User: The target is the ribonuclease VapC: MDKGGEGEKPKVVVDASVAVKWVIPGEPWEEQAVALKDMVVSGEVEAYAPQLIMYEVASVILKAVLRGILKPSRGAEALRAFKDLGISIQAFDWDCAAEDLAAALETGLTIYDSVYLHLSRRLNCRLVTADGELEEKGRNVAEIVLLGDLKLQR

The starting minibinder has 65 residues: MENDTREEFLDKLSERHLRVFLKKYGDNPELVKVYKEAAEKYKKTWPALFQPTIQVAKYIKELKQ

Modelled complex:
Amino acid sequence: MDKGGEGEKPKVVVDASVAVKWVIPGEPWEEQAVALKDMVVSGEVEAYAPQLIMYEVASVILKAVLRGILKPSRGAEALRAFKDLGISIQAFDWDCAAEDLAAALETGLTIYDSVYLHLSRRLNCRLVTADGELEEKGRNVAEIVLLGDLKLQR
Amino acid sequence: MENDTREEFLDKLSERHLRVFLKKYGDNPELVKVYKEAAEKYKKTWPALFQPTIQVAKYIKELKQ
């Protein structure tokens, strides 16, 4: 899964903490986030996310609009631009929701974080996150890589 | 309103995206040209953060065909 190039290309789940860095300034790991975006766009990496990510990114953009950082029309433009990146959006059902609840109870993470852990396990690929608490509490449930530890070149 | 300080942060992001692109492709003038043409086309809009890299990826894919 982690092998790029001529073999099976790497697959990752990305979360909102990563995706937000593509459109909102915020260290740490802005450079690593952009490099990952470039690899997703180039097809060097297959990126997956639950539908939840769209609302989480929209929530951050809404806050930027309310703070006067963005005009409302620019917020909508930013959201529409995400559809061109080629992130594969995964649907879920009530059985998945039940499994997400079980994961949240096991880890002490929110249900929203558990959606990402479950997707990572279902797709058998790593979750890339900039959220240290998610990595710490979820590491025994799924394979998680902090964005700053992700090797993006070769 | 249209040209206040809020657009400056998009310019800073665009600069960050360009810098990362150049670390990988900066020694290839053909790819740099593709990137910069798209960046100019979309400047001061959100597509400027994604479209230049998308156009480079499309260009590379077409060369391999």

Where do they meet?

Expert: Binder helices 1 and 3 cover a hydrophobic patch around target Trp22, Val23, Leu70 and Phe82, bordered by charged residues including Glu31, Lys37, Asp38 and Arg74. All structures and binding effects here come from computation, not experiment. Swapped residues are the binder's, and the partners they touch are the target's.

User: Thr53, in helix 3, hydrogen-bonds to Lys37 and Asp38 and touches Val41. What does Thr53Tyr do?

Expert: It is predicted to be very damaging. No reliable complex emerges, perhaps because the ring is too bulky for this spot.

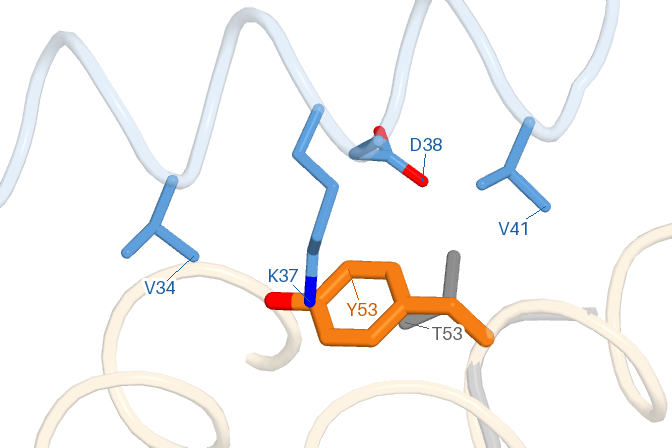
Thr53Tyr near target Lys37, Asp38 and Val41, with the old side chain gray, the new one orange and target residues blue. Each close-up shows one of several predicted models, with close polar atoms joined by dashes; some don't hold up in repeat predictions, and the text doesn't count them.

User: Leu13 touches Val23, Ile24 and Pro25; Trp46 lies against Val23, Leu70 and Ala78; Phe50 meets Trp22, Phe82 and Leu85. What about Leu13Val, Trp46Lys and Phe50Leu?

Expert: Predicted affinity falls sharply, and the binder's placement becomes uncertain. Shrinking two hydrophobic side chains and charging another probably weakens the interface's center, though their effects can't be separated.

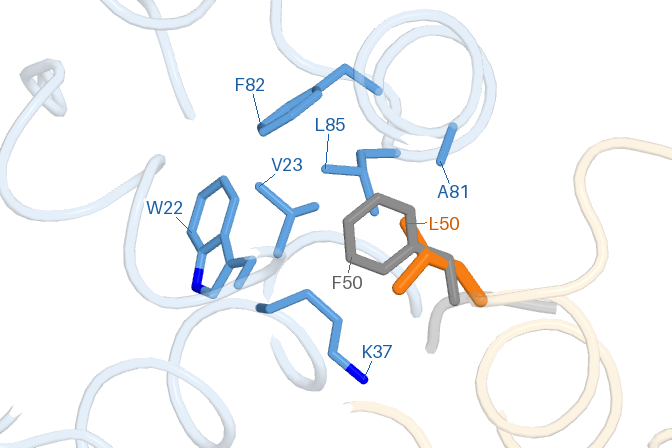
Phe50Leu among target Trp22, Val23, Phe82 and Leu85.

User: And Lys44Arg with Thr45Ile? Both loop residues graze Arg74, and Thr45 also grazes Glu77.

Expert: This design badly underperforms in silico, with no dependable binding arrangement. Such faint original contacts don't explain the loss.

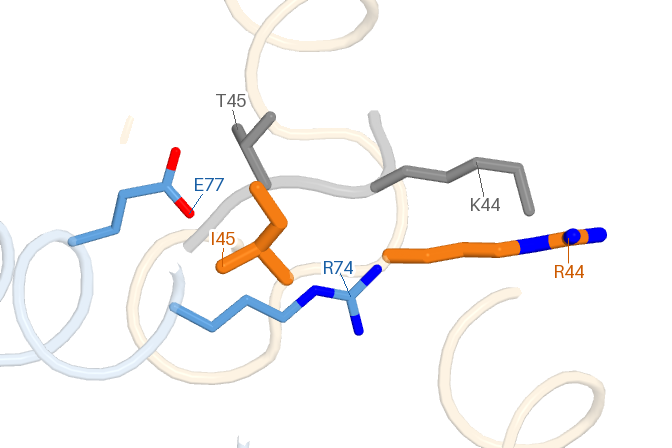
Lys44Arg and Thr45Ile near target Arg74 and Glu77.

User: Lys24, in helix 1, forms a salt bridge with Glu44. Suppose Lys24Arg accompanies Thr53Tyr, beside Lys37 and Asp38?

Expert: The pair is predicted to impair binding severely, leaving no trustworthy pose. Thr53Tyr does that alone, so this says little about Arg24.

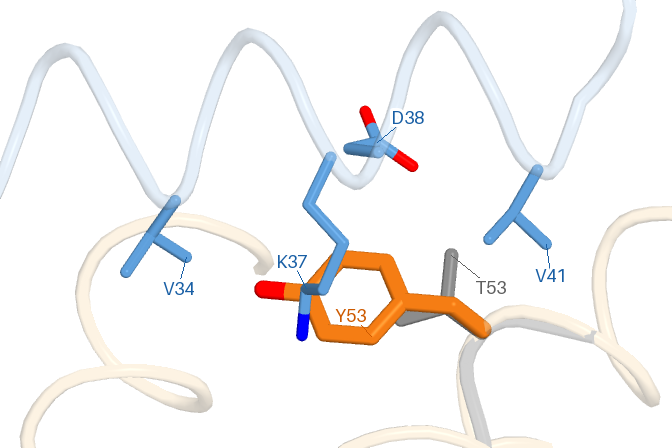
Thr53Tyr beside target Val34, Lys37, Asp38 and Val41.

User: Met1, at the binder's tip, has no steady partner. How does Met1Asp fare?

Expert: It is predicted to be harmless but no better, so it isn't kept. Asp1 finds no partner either, and binder Arg6 loses its packing against Ile69 without evident cost.

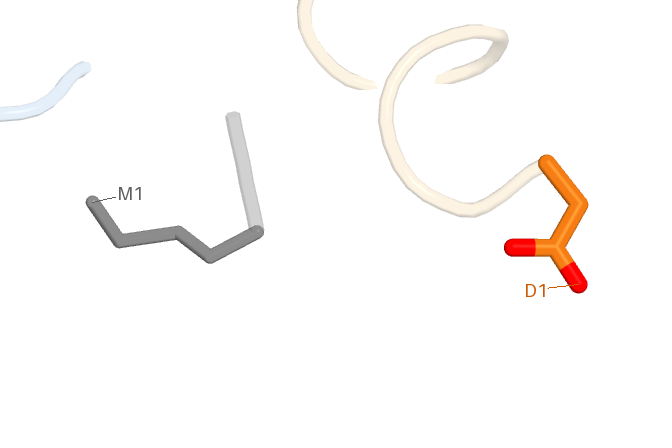
Met1Asp, with the old binder laid onto the new pose and no target residue close enough to draw.

User: What about Glu7Phe, where helix 1 just brushes Arg74?

Expert: Predicted affinity holds steady. The ring also only skims Arg74, probably adding little. The start remains the best design so far.

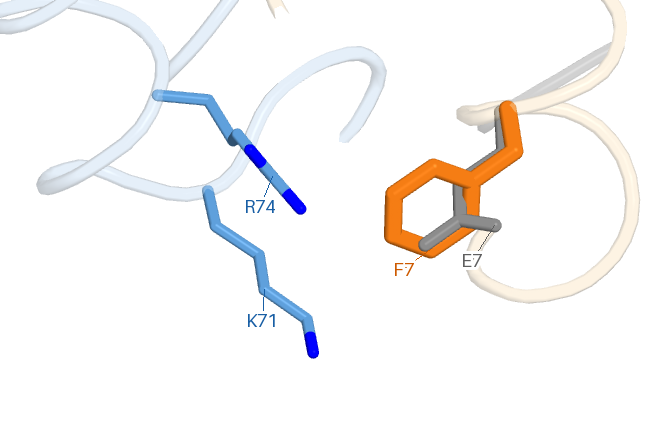
Glu7Phe near target Lys71 and Arg74.

User: In helix 3, Pro47 rests on Glu77, Leu49 touches Val23 and bonds to Lys37 through its backbone, and Gln51 hydrogen-bonds to Asp84. What of Pro47His, Leu49Asp and Gln51His?

Expert: Together they are predicted to be very harmful, and no convincing complex forms. Placing a charge against hydrophobic Val23 is one possible cause.

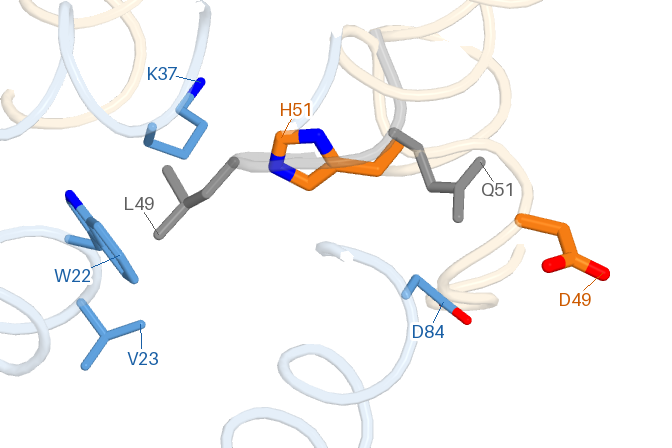
Leu49Asp and Gln51His, laid onto the earlier design's pose, near target Val23, Lys37 and Asp84.

User: Phe9 covers Ile24, Pro25, Ile69 and Leu70, Arg16 pairs with Glu27 and Glu30, and Gln51 bonds to Asp84. How about Phe9Pro, Arg16Gln and Gln51Val?

Expert: The combination is predicted to be tolerated, without gain, and is set aside. Pro9 retains Pro25 and Leu70, Gln16 hydrogen-bonds to Glu30 and touches Val34, and Val51 hardly reaches Asp84. The lost contacts may be dispensable, or the swaps may offset each other.

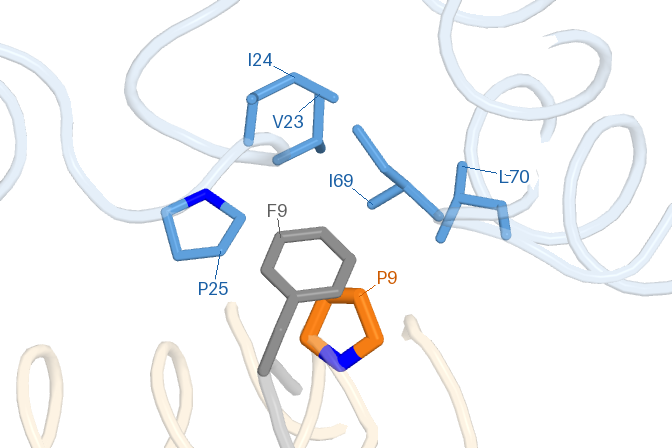
Phe9Pro near target Ile24, Pro25, Ile69 and Leu70.

User: Trp46, in helix 3, sits among Val23, Leu70, Arg74, Glu77 and Ala78. What does Trp46Phe do?

Expert: Predicted affinity rises greatly, making this the best design so far. Phe46 keeps those neighbors and adds a backbone hydrogen bond to Glu77. The smaller ring probably seats better, outweighing lost hydrogen bonds from binder Arg6 to Gly68 and binder Thr53 to Asp38.

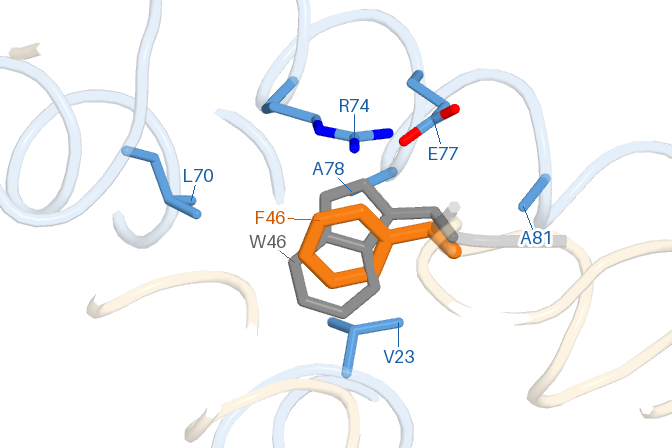
Trp46Phe among target Val23, Leu70, Glu77 and Ala78.

User: From there, what about Phe46Trp in that pocket, plus Phe50Leu, where the ring meets Trp22, Lys37 and Phe82?

Expert: That is predicted to be highly damaging. Trp46 shifts toward Ile24 and Ile61, losing the Glu77 bond, while Leu50 keeps Phe82 but loses Trp22 and Lys37. Restoring tryptophan could explain the drop by itself, so leucine's share is unclear.

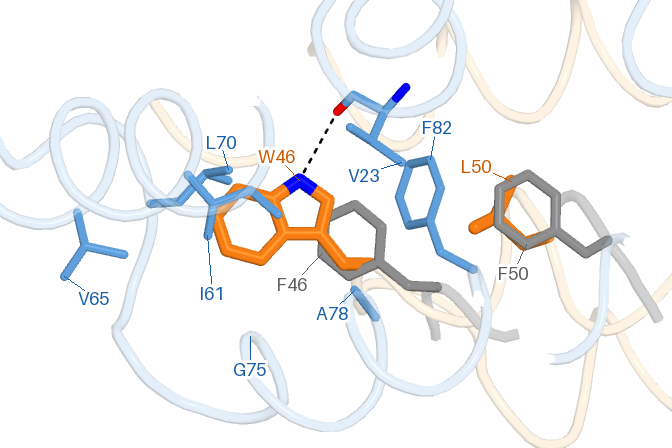
Phe46Trp and Phe50Leu near target Val23, Ile61, Leu70 and Phe82.

User: And Phe46Asp with Pro47Ala, replacing the ring against Val23 and Leu70 and the proline on Glu77?

Expert: Predicted affinity falls steeply, with no credible bound arrangement. A hydrophobic pocket is probably a poor home for charged aspartate.

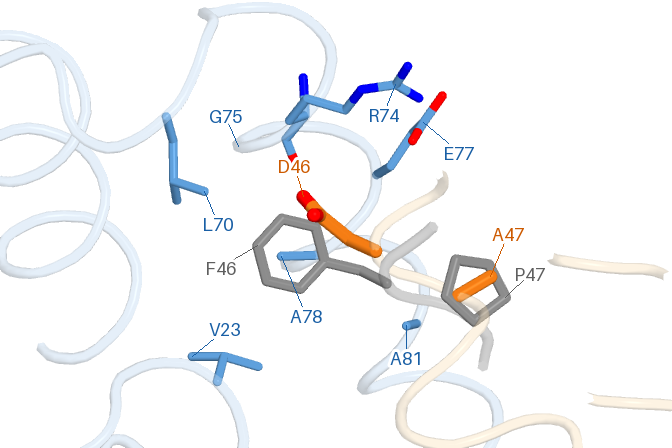
Phe46Asp and Pro47Ala near target Val23, Leu70, Glu77 and Ala78.

User: Arg6 now only grazes Ile69, Leu13 lies against Val23, Ile24 and Pro25, and Ile54 touches Val41 and Asp84. What about Arg6Ile, Leu13Thr and Ile54Tyr?

Expert: The design underperforms in silico by a wide margin, and its pose is unresolved. Polar threonine may suit its hydrophobic surroundings poorly, or tyrosine may crowd Val41.

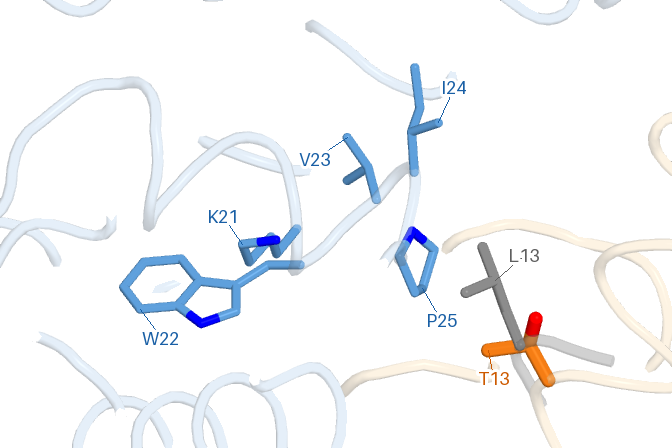
Leu13Thr near target Val23, Ile24 and Pro25.

User: What about Arg6Glu, at that same spot by Ile69, with Leu10Phe, at a helix 1 position lacking steady contacts?

Expert: The pair is predicted to be advantageous, and both swaps carry forward. Glu6 forms a salt bridge with Arg74 and hydrogen-bonds to Lys71's backbone, while Phe10 leans on Arg74. Charge pairing, added packing or both could be responsible.

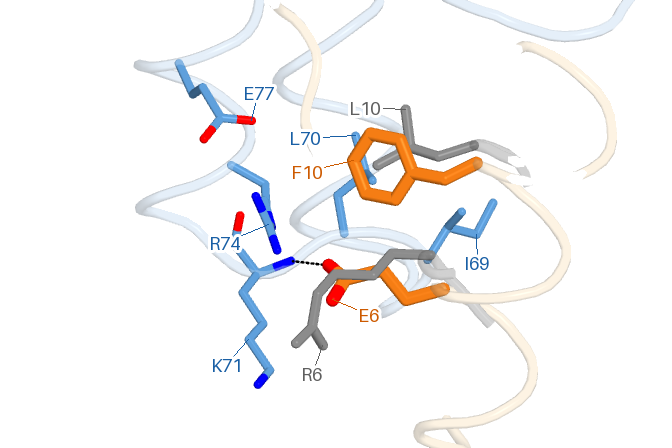
Arg6Glu and Leu10Phe near target Leu70, Lys71 and Arg74.

User: Loop residue Thr45 lightly touches Arg74 and Glu77. How does Thr45Ser do?

Expert: It is predicted to be neutral, so threonine stays. Serine makes the same glancing contacts, suggesting the methyl group matters little.

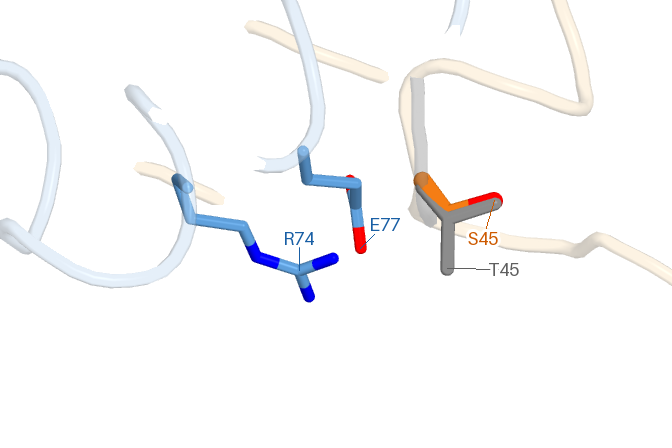
Thr45Ser near target Arg74 and Glu77.

User: Val20, in helix 1, nestles against Glu31, Val34 and Ala35. And Val20His?

Expert: This swap is predicted to be very harmful. His20 loses Glu31, binder Arg19 loses its salt bridge to that residue, and binder His17 stops packing against Trp22. The larger, more polar ring probably displaces this stretch of helix.

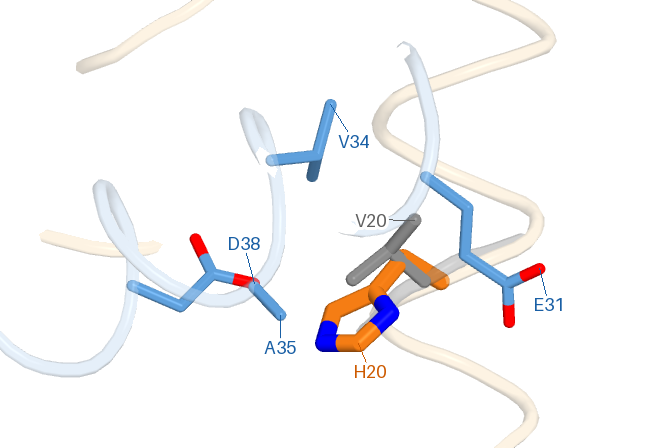
Val20His near target Glu31, Val34 and Ala35.

User: One turn away, Arg16 touches Val34 and forms a salt bridge with Glu30. What does Arg16Val do?

Expert: It is predicted to improve binding and joins the best design so far. Val16 rests against Glu30 and Glu31, and binder Glu6 and Phe10 gain packing with Leu70. A compact side chain may let helix 1 settle closer, more than repaying the salt bridge.

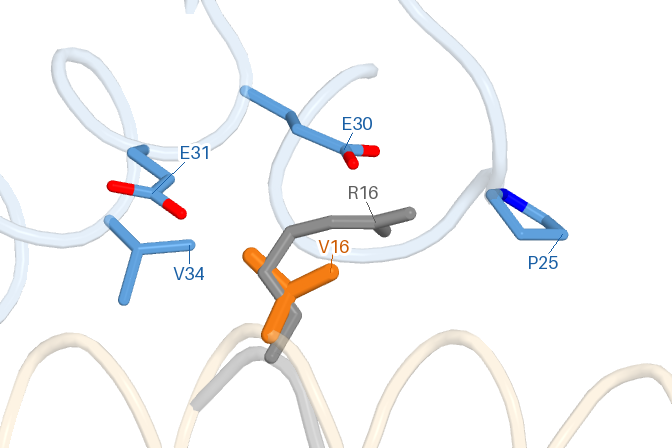
Arg16Val near target Glu30, Glu31 and Val34.

User: Loop residue Asp4 has no steady partner, Lys44's backbone bonds to Arg74, and Thr53 bonds to Lys37 and touches Asp38. What about Asp4Leu, Lys44Gly and Thr53Ser?

Expert: This outperforms the best design so far in silico, and all three swaps stay. Leu4 brushes Pro25 and Ile69, Gly44 keeps the backbone bond, and Ser53 hydrogen-bonds to both Lys37 and Asp38. Serine may fit that charged pair better, but no swap can be credited individually.

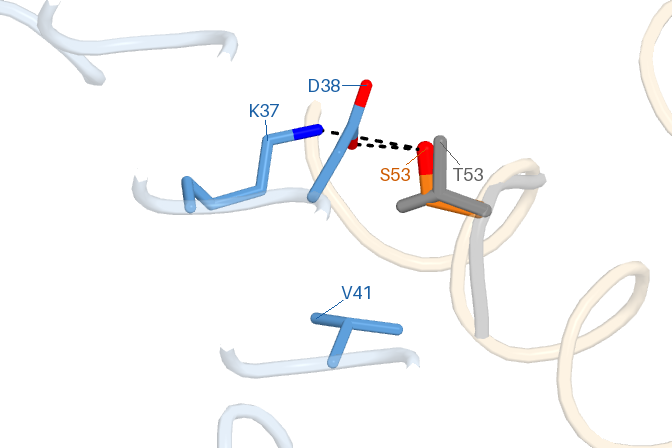
Thr53Ser near target Lys37, Asp38 and Val41.

User: Met1 now skims Pro25, Arg67 and Ile69. What about Met1Gln?

Expert: Predicted affinity is essentially unchanged, so methionine stays. Gln1 has no lasting contact, suggesting the tip contributes little.

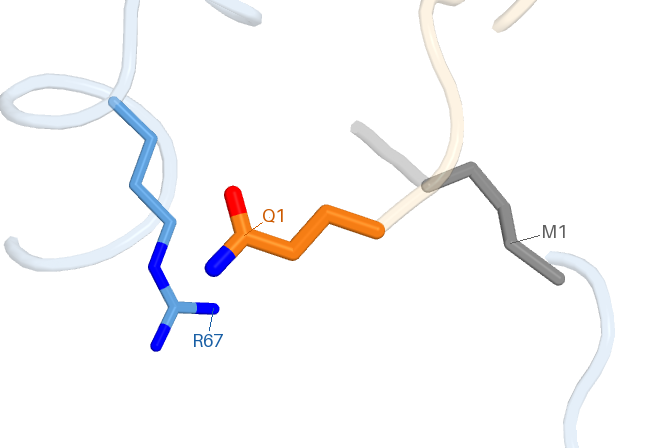
Met1Gln near target Arg67, with the old binder laid onto the new pose.

User: Which design is best overall?

Expert: The one carrying Asp4Leu, Arg6Glu, Leu10Phe, Arg16Val, Lys44Gly, Trp46Phe and Thr53Ser: MENLTEEEFFDKLSEVHLRVFLKKYGDNPELVKVYKEAAEKYKGTFPALFQPSIQVAKYIKELKQ

It is predicted to bind far better than the start, with a confidently modelled interface.

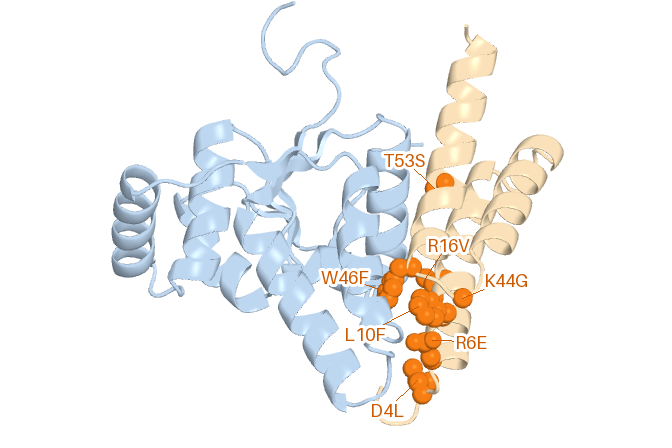
The whole final complex, target pale blue and binder pale orange, with side chains that differ from the start as orange spheres.

User: So what does this target want from a binder?

Expert: The predictions favor a hydrophobic center, most clearly phenylalanine rather than tryptophan at binder position 46, against target Val23, Leu70 and Ala78. Binder Leu13, Leu49 and Phe50 complete that center, though they are only varied alongside other swaps.

Around it, they favor compact side chains: valine at 16 and 20, and a small hydroxyl residue at 53 facing target Lys37 and Asp38. Binder Glu6 and Phe10 together suit the edge at target Arg74, while positions 1 and 7 appear permissive. They argue against rings at 20 or 53 and, more tentatively, against charges in the hydrophobic center.